Biochemist: The target is a bacterial plasmid stabilization system protein: MPHLKLVWTPSALLGVQRAYRFLAAKDRAAAQAAVGTIRKYAALLEKFPNAGRPADDLDPEHRELLIPFGASGYVLIYEVHAEIILVLAVRHQKEAGY

The starting antibody Fv is: VH: EVQLVESGGGLVQPGGSLRLSCAASGFTLSNFGTHWVRQAPGKGLEWVASINAYDGRTSYADSVKGRFTISADTSKNTAYLQMNSLRAEDTAVYYCARAIFTLLDPNPKRAAFYIDYWGQGTLVTVSS VL: DIQMTQSPSSLSASVGDRVTITCRASQSIYSSLAWYQQKPGKAPKLLIYSASYLQSGVPSRFSGSRSGTDFTLTISSLQPEDFATYYCQQSYSTPLTFGQGTKVEIK

In silico complex, binder last:
């Protein structure tokens, strides 16, 4: 079974940048580890597109992947398309809407 | 079902202007990068300009800076290339292209991008 | 700016031959390289992204590899439909730059 290509929208990339900047103000090593963890978990979707669950935002096409990190973690919102996994957002779990 | 359709090419005199359009269908323009790439007759590929339709950020090849303007209208799912002060060396087929972003590179602040769909191209001829 | 030096500029091969095309980047671009195929009168088509990942719908006879700043496109058994011009492109930074192209002709 071919891997689906993991594609990041500009909005999702901004979410990764916000996660980095928030932690880097306190601990640059933790910021790097958070981005690495986000990349590691997102890469699973290439082989396991249904590893996430339907998102709680009522869009039937949206799925979410919970990414544990420290005491909390991140939520990755994505869609499964015929040839790609389209990552729409990355947010900290304690942000509004998670 | 992903399609990019260029239009607006033609014959124009040196110093003239032309506006190219790129109508996108089967995807939302603001979720991807948009590029113009040109190919002079019998020559290789040359990148011209890029736009991120999500935030409006643009970049240009040095050969076209100050003369060309890339833009996008997300409500029409269409990108544009305004070409002013045209020169003979601008003669080429102009392709509109969609780019995807990946985070396969270890740099946490940098996404790599790859053109995964190209339009059919539109010919621009700059000649007296 | 990052220069992409592609070689050879052209080659002739028979159906069934193994064909290799190389690109060298003037600086590290990590694996941020794509390969494109262009047939006469047509737009380019993505074959390989991120140096070694095969685009959906591309036959498995195509493969890509990286060694430092040297990148290789390989066609393991050339088919009649593979005669085309091939381009590499670095996708690490703007300005985006392409190799000069390699025209593959069938004997």
């Amino acid at each position: 079974m071919p891997h689906l290509k993991l594609v990041w929208t500009p909005s999702a990339l901004l979410g990764v940048q916000r996660a980095y900047r928030f932690l880097a103000a306190k601990d640059r090593a933790a910021a790097q580890a958070a981005v690495g963890t986000i990349r590691k978990y997102a890469a699973l979707l290439e082989k396991f597109p249904n590893a996430g669950r339907p998102a709680d935002d009522l869009d039937p096409e949206h799925r979410e992947l919970l990414i544990p990190f420290g005491a909390s973690g991140y939520v990755l919102i994505y869609e499964v398309h015929a040839e790609i996994i389209l990552v729409l957002a990355v947010r900290h779990q304690k942000e509004a809407g998670y | 079902e992903v399609q990019l359709v260029e239009s607006g090419g033609g014959l124009v005199q040196p110093g003239g202007s032309l506006r190219l359009s790129c109508a996108a269908s089967g995807f939302t323009l603001s979720n991807f990068g948009t590029h113009w790439v040109r190919q002079a007759p019998g020559k290789g590929l040359e990148w011209v300009a890029s736009i991120n339709a999500y935030d409006g950020r643009t970049s240009y090849a040095d050969s076209v800076k100050g003369r060309f303007t890339i833009s996008a209208d997300t409500s029409k799912n269409t990108a544009y290339l305004q070409m002013n002060s045209l020169r003979a060396e601008d003669t080429a087929v102009y392709y509109c292209a969609r780019a995807i972003f990946t985070l396969l590179d270890p740099n946490p602040k940098r996404a790599a991008f790859y053109i995964d769909y190209w339009g059919q191209g539109t010919l621009v001829t700059v000649s007296s | 700016d990052i220069q992409m030096t592609q070689s050879p500029s052209s080659l002739s091969a028979s159906v069934g031959d193994r064909v290799t095309i190389t690109c060298r980047a003037s600086q590290s671009i990590y694996s941020s390289l794509a390969w494109y195929q262009q047939k006469p009168g047509k737009a380019p088509k993505l074959l390989i992204y991120s140096a070694s990942y095969l685009q959906s719908g591309v036959p498995s006879r195509f493969s890509g590899s990286r060694s430092g700043t040297d990148f290789t496109l390989t066609i393991s058994s050339l088919q009649p439909e593979d005669f085309a011009t091939y381009y590499c492109q670095q996708s690490y930074s703007t300005p985006l730059t392409f190799g000069q192209g390699t025209k593959v002709e069938i004997k």

Where is the site?

Structural biologist: It spans target strand residues, including K5, V7, W8 and L86, and helical ones, including P10, L13 and R39. Antibody residues are marked HC (heavy chain) or LC (light chain), numbered sequentially along each; unmarked residues are the target's. All structures and outcomes here are computed, with no experimental confirmation.

Biochemist: The first mutant combines HC L103M and LC S56N. The leucine, in CDR-H3, contacts W8, L13, V16 and R39; the serine grazes E83. Is predicted binding stronger?

Structural biologist: No, weaker. Methionine loses V16 and the backbone hydrogen bond to R39, while asparagine still grazes E83. Branched leucine may fit better.

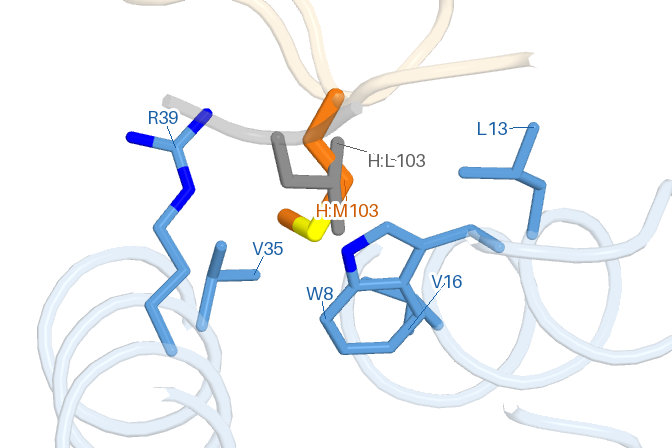
HC L103M beside W8, L13, V16 and R39, with the old side chain gray, the new orange and the target blue. These views use one predicted model apiece and draw its polar contacts as dashes; the description keeps to bonds found in a majority of the models.

Biochemist: HC F101 pairs backbones with W8 and rests on P10 and L13; HC D105 brushes R39. Do HC F101Y and D105T help or hurt?

Structural biologist: They hurt predicted binding badly. No reliable pose emerges, so contacts cannot explain why.

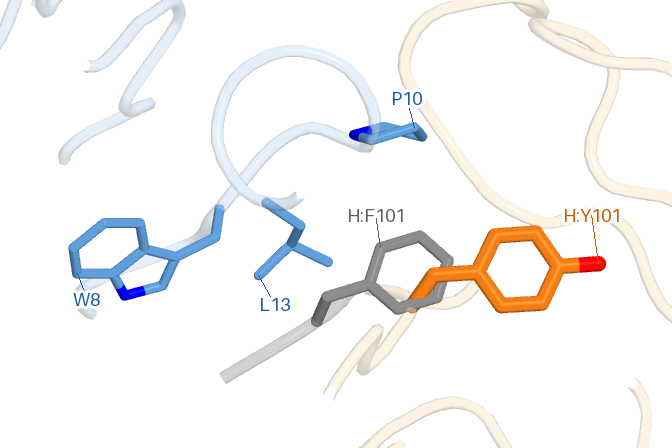
HC F101Y laid onto the earlier pose, near W8, P10 and L13.

Biochemist: Are HC I100F, L104I and I115F a gain or a loss? HC I100 lies against K5 and V7, HC L104's backbone bonds to R39, and HC I115 makes no lasting contact.

Structural biologist: A predicted gain, giving a new incumbent. HC F100 keeps both partners, HC I104 loses the bond, and HC F115 stays off the target. HC F32 trades I84 for V7, and HC F101 adds packing on W8. A ring may cover the strand better, though no change is isolated.

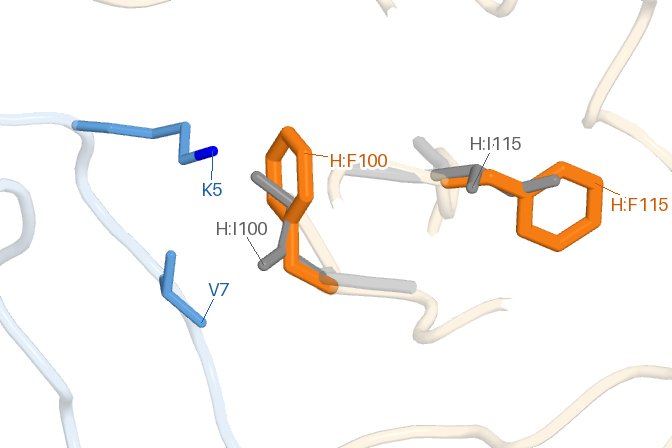
HC I100F and I115F, with K5 and V7.

Biochemist: HC N31, in CDR-H1, touches T9; HC F100 covers K5 and V7. Do HC N31H and F100I make a better or worse binder?

Structural biologist: A far worse one in the prediction, with no dependable pose. Either change could be responsible.

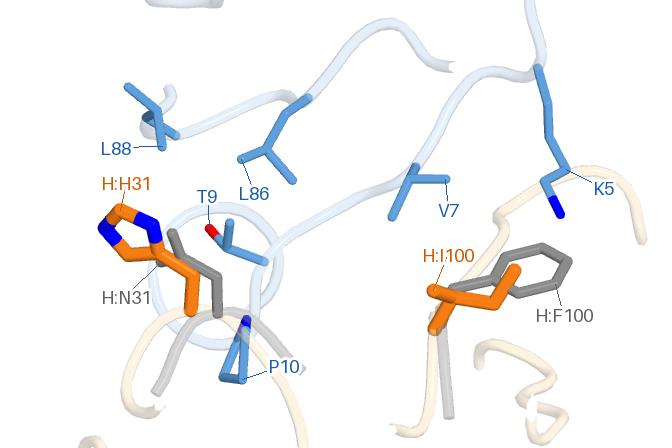
HC N31H and F100I, with K5, V7, T9 and L86.

Biochemist: What happens with HC Y54Q, I104V and Y117D? HC Y54, in CDR-H2, covers P10, S11 and L14, HC I104 skims R39, and HC Y117 hydrogen-bonds to E83.

Structural biologist: Predicted binding deteriorates. Glutamine keeps only P10, and aspartate leaves E83, whose charge it shares. These losses probably outweigh new bonds from HC V104's backbone to R39 and LC S56 to E83.

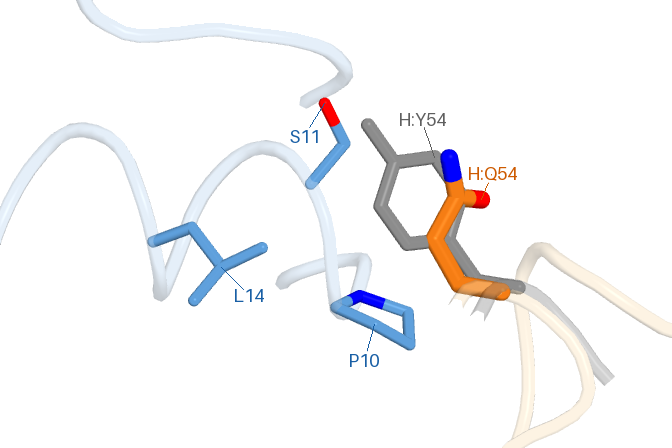
HC Y54Q beside P10, S11 and L14.

Biochemist: HC N31 touches T9, and HC P106 has no stable contact. Does a mutant with HC N31H and P106G bind less well?

Structural biologist: No, it is predicted to bind better and becomes the incumbent. Histidine reaches T9, L86 and L88, although HC F32 releases L86 and HC R98 nears the like-charged K5. The wider reach may help, as may glycine's flexibility. This also points to HC F100I as the earlier problem.

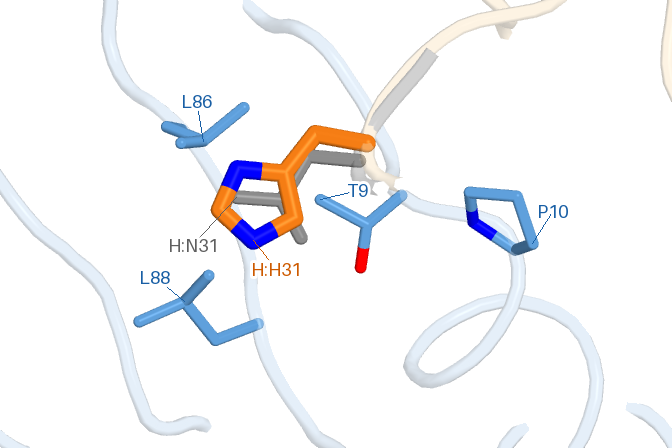
HC N31H beside T9, L86 and L88.

Biochemist: HC F101 contacts W8, P10 and L13, and HC K109 leans on Y20. Is binding stronger with HC F101E and K109I?

Structural biologist: No, predicted to be much weaker. Isoleucine retains Y20. Glutamate keeps the backbone bond but packs only against L13, and HC Y117 loses its bond to E83. Charge probably suits this nonpolar patch poorly.

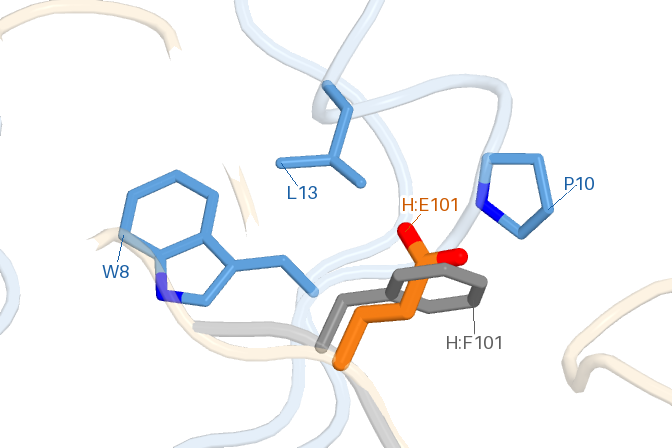
HC F101E beside W8, P10 and L13.

Biochemist: How do you rate HC T28N, F100V and L103P? The threonine has no persistent contact, the phenylalanine covers K5 and V7, and the leucine now meets W8 and R39.

Structural biologist: They hurt greatly in the model. Asparagine grazes E83 and proline adds L13 and V16, but valine loses V7. The pose shifts, giving up contacts with T9, P10 and S11. A smaller side chain or a constrained backbone could unseat the loop.

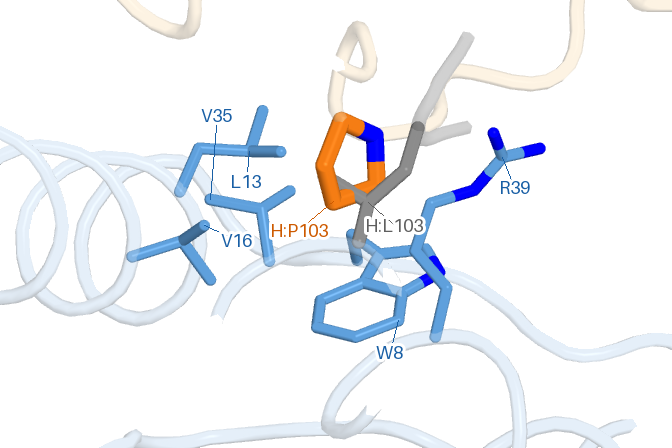
HC L103P beside W8, L13, V16 and R39.

Biochemist: Neither HC R57 nor HC N107 steadily touches the target. Are HC R57S and N107D a gain or a loss?

Structural biologist: A computed gain, and both carry forward. Neither new residue makes a lasting contact either. Lower positive charge might suit a site bearing K5 and R39, but that is speculation.

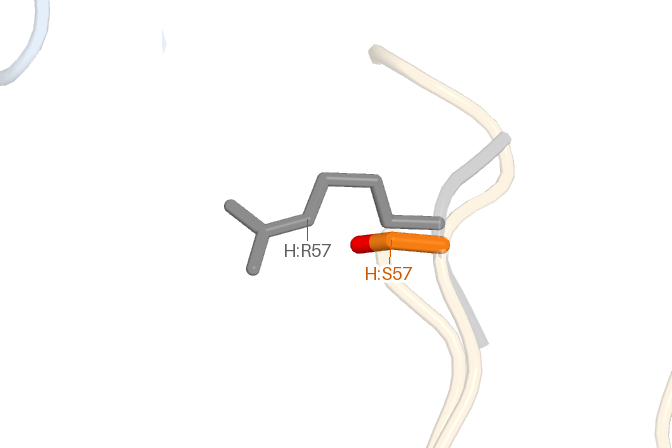
HC R57S, with no target residue close enough to draw.

Biochemist: HC F100 sits on K5 and V7, and HC P108 on Y20, Q32 and V35. Better or worse with HC F100Y and P108R?

Structural biologist: Much worse, as modelled, and without a trustworthy pose. The added hydroxyl or the long, charged arginine may be hard to accommodate.

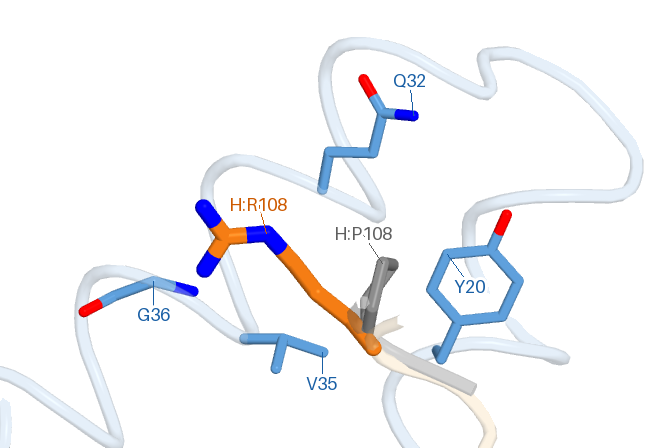
HC P108R beside Y20, Q32 and V35.

Biochemist: HC A111 touches L13, and LC S56 brushes E83. What happens with HC A111I and LC S56Y?

Structural biologist: Predicted binding declines. Isoleucine keeps L13, HC L103 regains it, and tyrosine packs against E83. The contacts leave the decline unexplained.

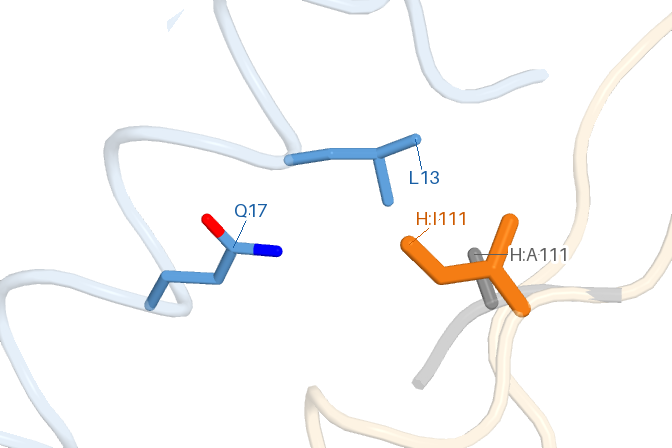
HC A111I beside L13 and Q17.

Biochemist: Do HC F101S, HC P108K and LC S56R weaken binding? The old residues meet W8, P10 and L13; Y20, Q32 and V35; and, faintly, E83, respectively.

Structural biologist: Yes, greatly, in the prediction. Serine keeps only W8, and lysine swaps Y20 and Q32 for G36. Arginine contacts E83 and bonds to A82's backbone. Polar groups on the two largely nonpolar patches may be the cost.

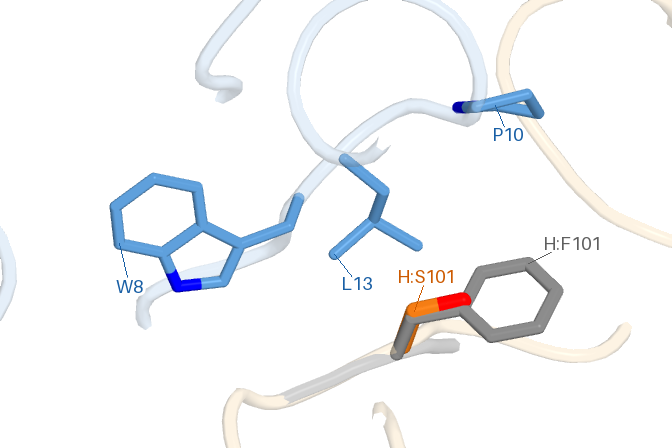
HC F101S beside W8, P10 and L13.

Biochemist: HC H31 now contacts T9 and L86, HC F32 contacts V7, and HC F101 holds W8, P10 and L13. Is binding stronger with HC H31Y, F32K and F101Y?

Structural biologist: No, predicted to be far weaker, with no credible pose. Both mutants containing HC Y101 fare this way, though neither isolates it.

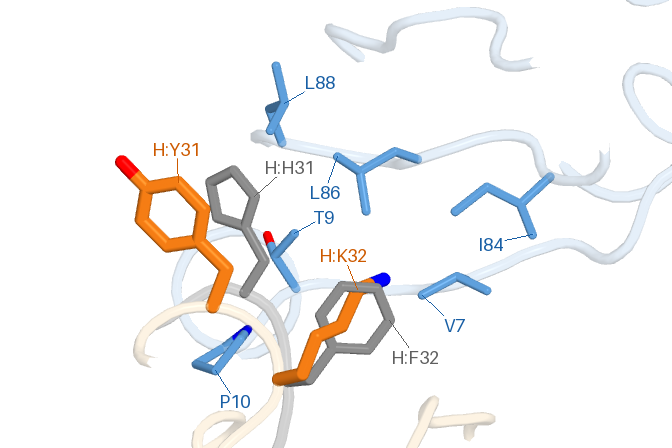
HC H31Y and F32K laid onto the earlier pose, near V7, T9 and L86.

Biochemist: HC Y54 spans P10, S11 and L14; HC L103 meets W8 and R39. Do HC Y54A and L103Y help or hurt?

Structural biologist: They hurt predicted binding. The new tyrosine adds L13 and V16, and the loop gains backbone bonds to R39. But alanine only skims P10, and packing on V7 and W8 thins elsewhere. Losing the HC Y54 ring is again a plausible cause.

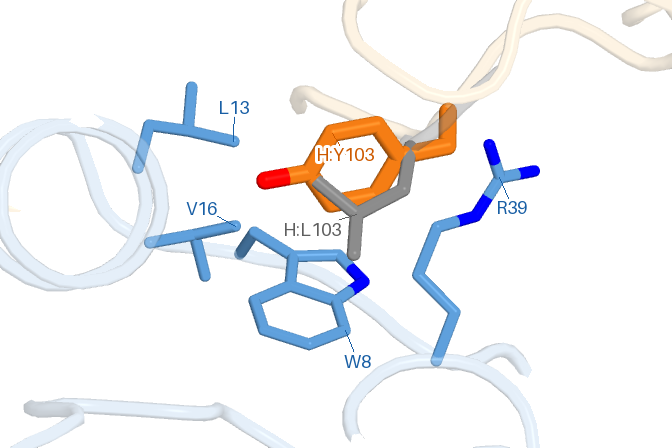
HC L103Y beside W8, L13, V16 and R39.

Biochemist: Gain or loss for HC N52Q, F101A and P108A? The asparagine touches P10, the phenylalanine W8, P10 and L13, and the proline Y20, Q32 and V35.

Structural biologist: Neither; predicted binding is about level, so the incumbent stays. Glutamine grazes P10, HC A101 keeps W8 and its backbone bond, and HC A108 keeps all three partners. The HC F101 ring therefore seems dispensable here, suggesting that polarity matters more than lost bulk.

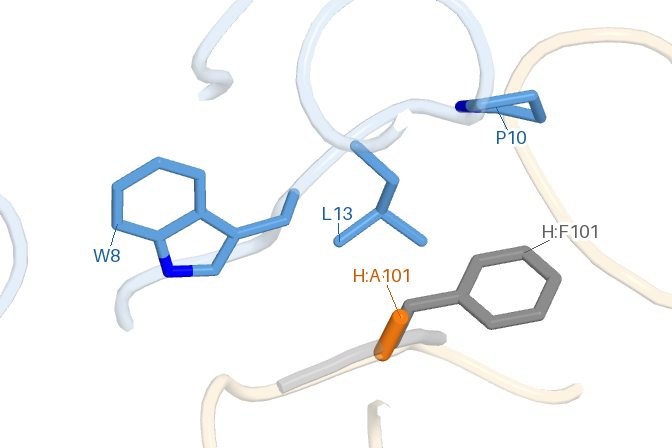
HC F101A beside W8, P10 and L13.

Biochemist: Which design is best overall?

Structural biologist: The one carrying HC N31H, R57S, I100F, L104I, P106G, N107D and I115F, predicted to bind far better than the start, with a confident interface: VH: EVQLVESGGGLVQPGGSLRLSCAASGFTLSHFGTHWVRQAPGKGLEWVASINAYDGSTSYADSVKGRFTISADTSKNTAYLQMNSLRAEDTAVYYCARAFFTLIDGDPKRAAFYFDYWGQGTLVTVSS VL: DIQMTQSPSSLSASVGDRVTITCRASQSIYSSLAWYQQKPGKAPKLLIYSASYLQSGVPSRFSGSRSGTDFTLTISSLQPEDFATYYCQQSYSTPLTFGQGTKVEIK

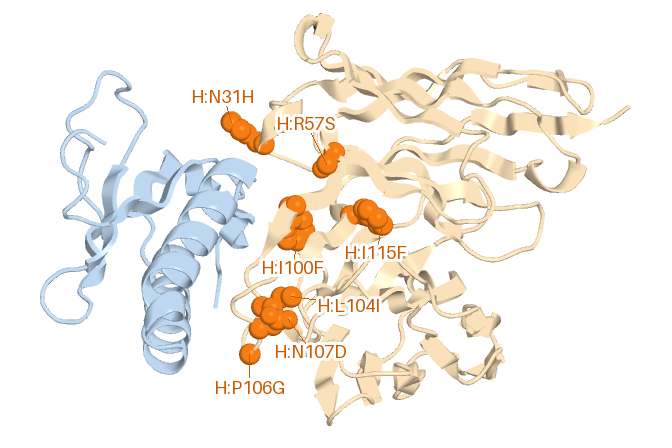
The final complex, target pale blue and binder pale orange, with changed side chains as orange spheres.

Biochemist: What does this target want?

Structural biologist: The predictions favor phenylalanine at HC 100 over K5 and V7, and a backbone bond to W8 from a nonpolar HC 101. They favor leucine at HC 103, a compact nonpolar HC 108, tyrosine at HC 54 along P10 to L14, and histidine at HC 31 by T9 and L86. Polar partners complete the interface: HC D116 and LC Q55 for K5, HC D105 for R39, and HC Y117 for E83.

With the caveat that changes came in groups, they disfavor polar or charged side chains at HC 101, long cationic ones at HC 108, shrinking HC 54 or HC 100, and added bulk at HC 111 or LC 56.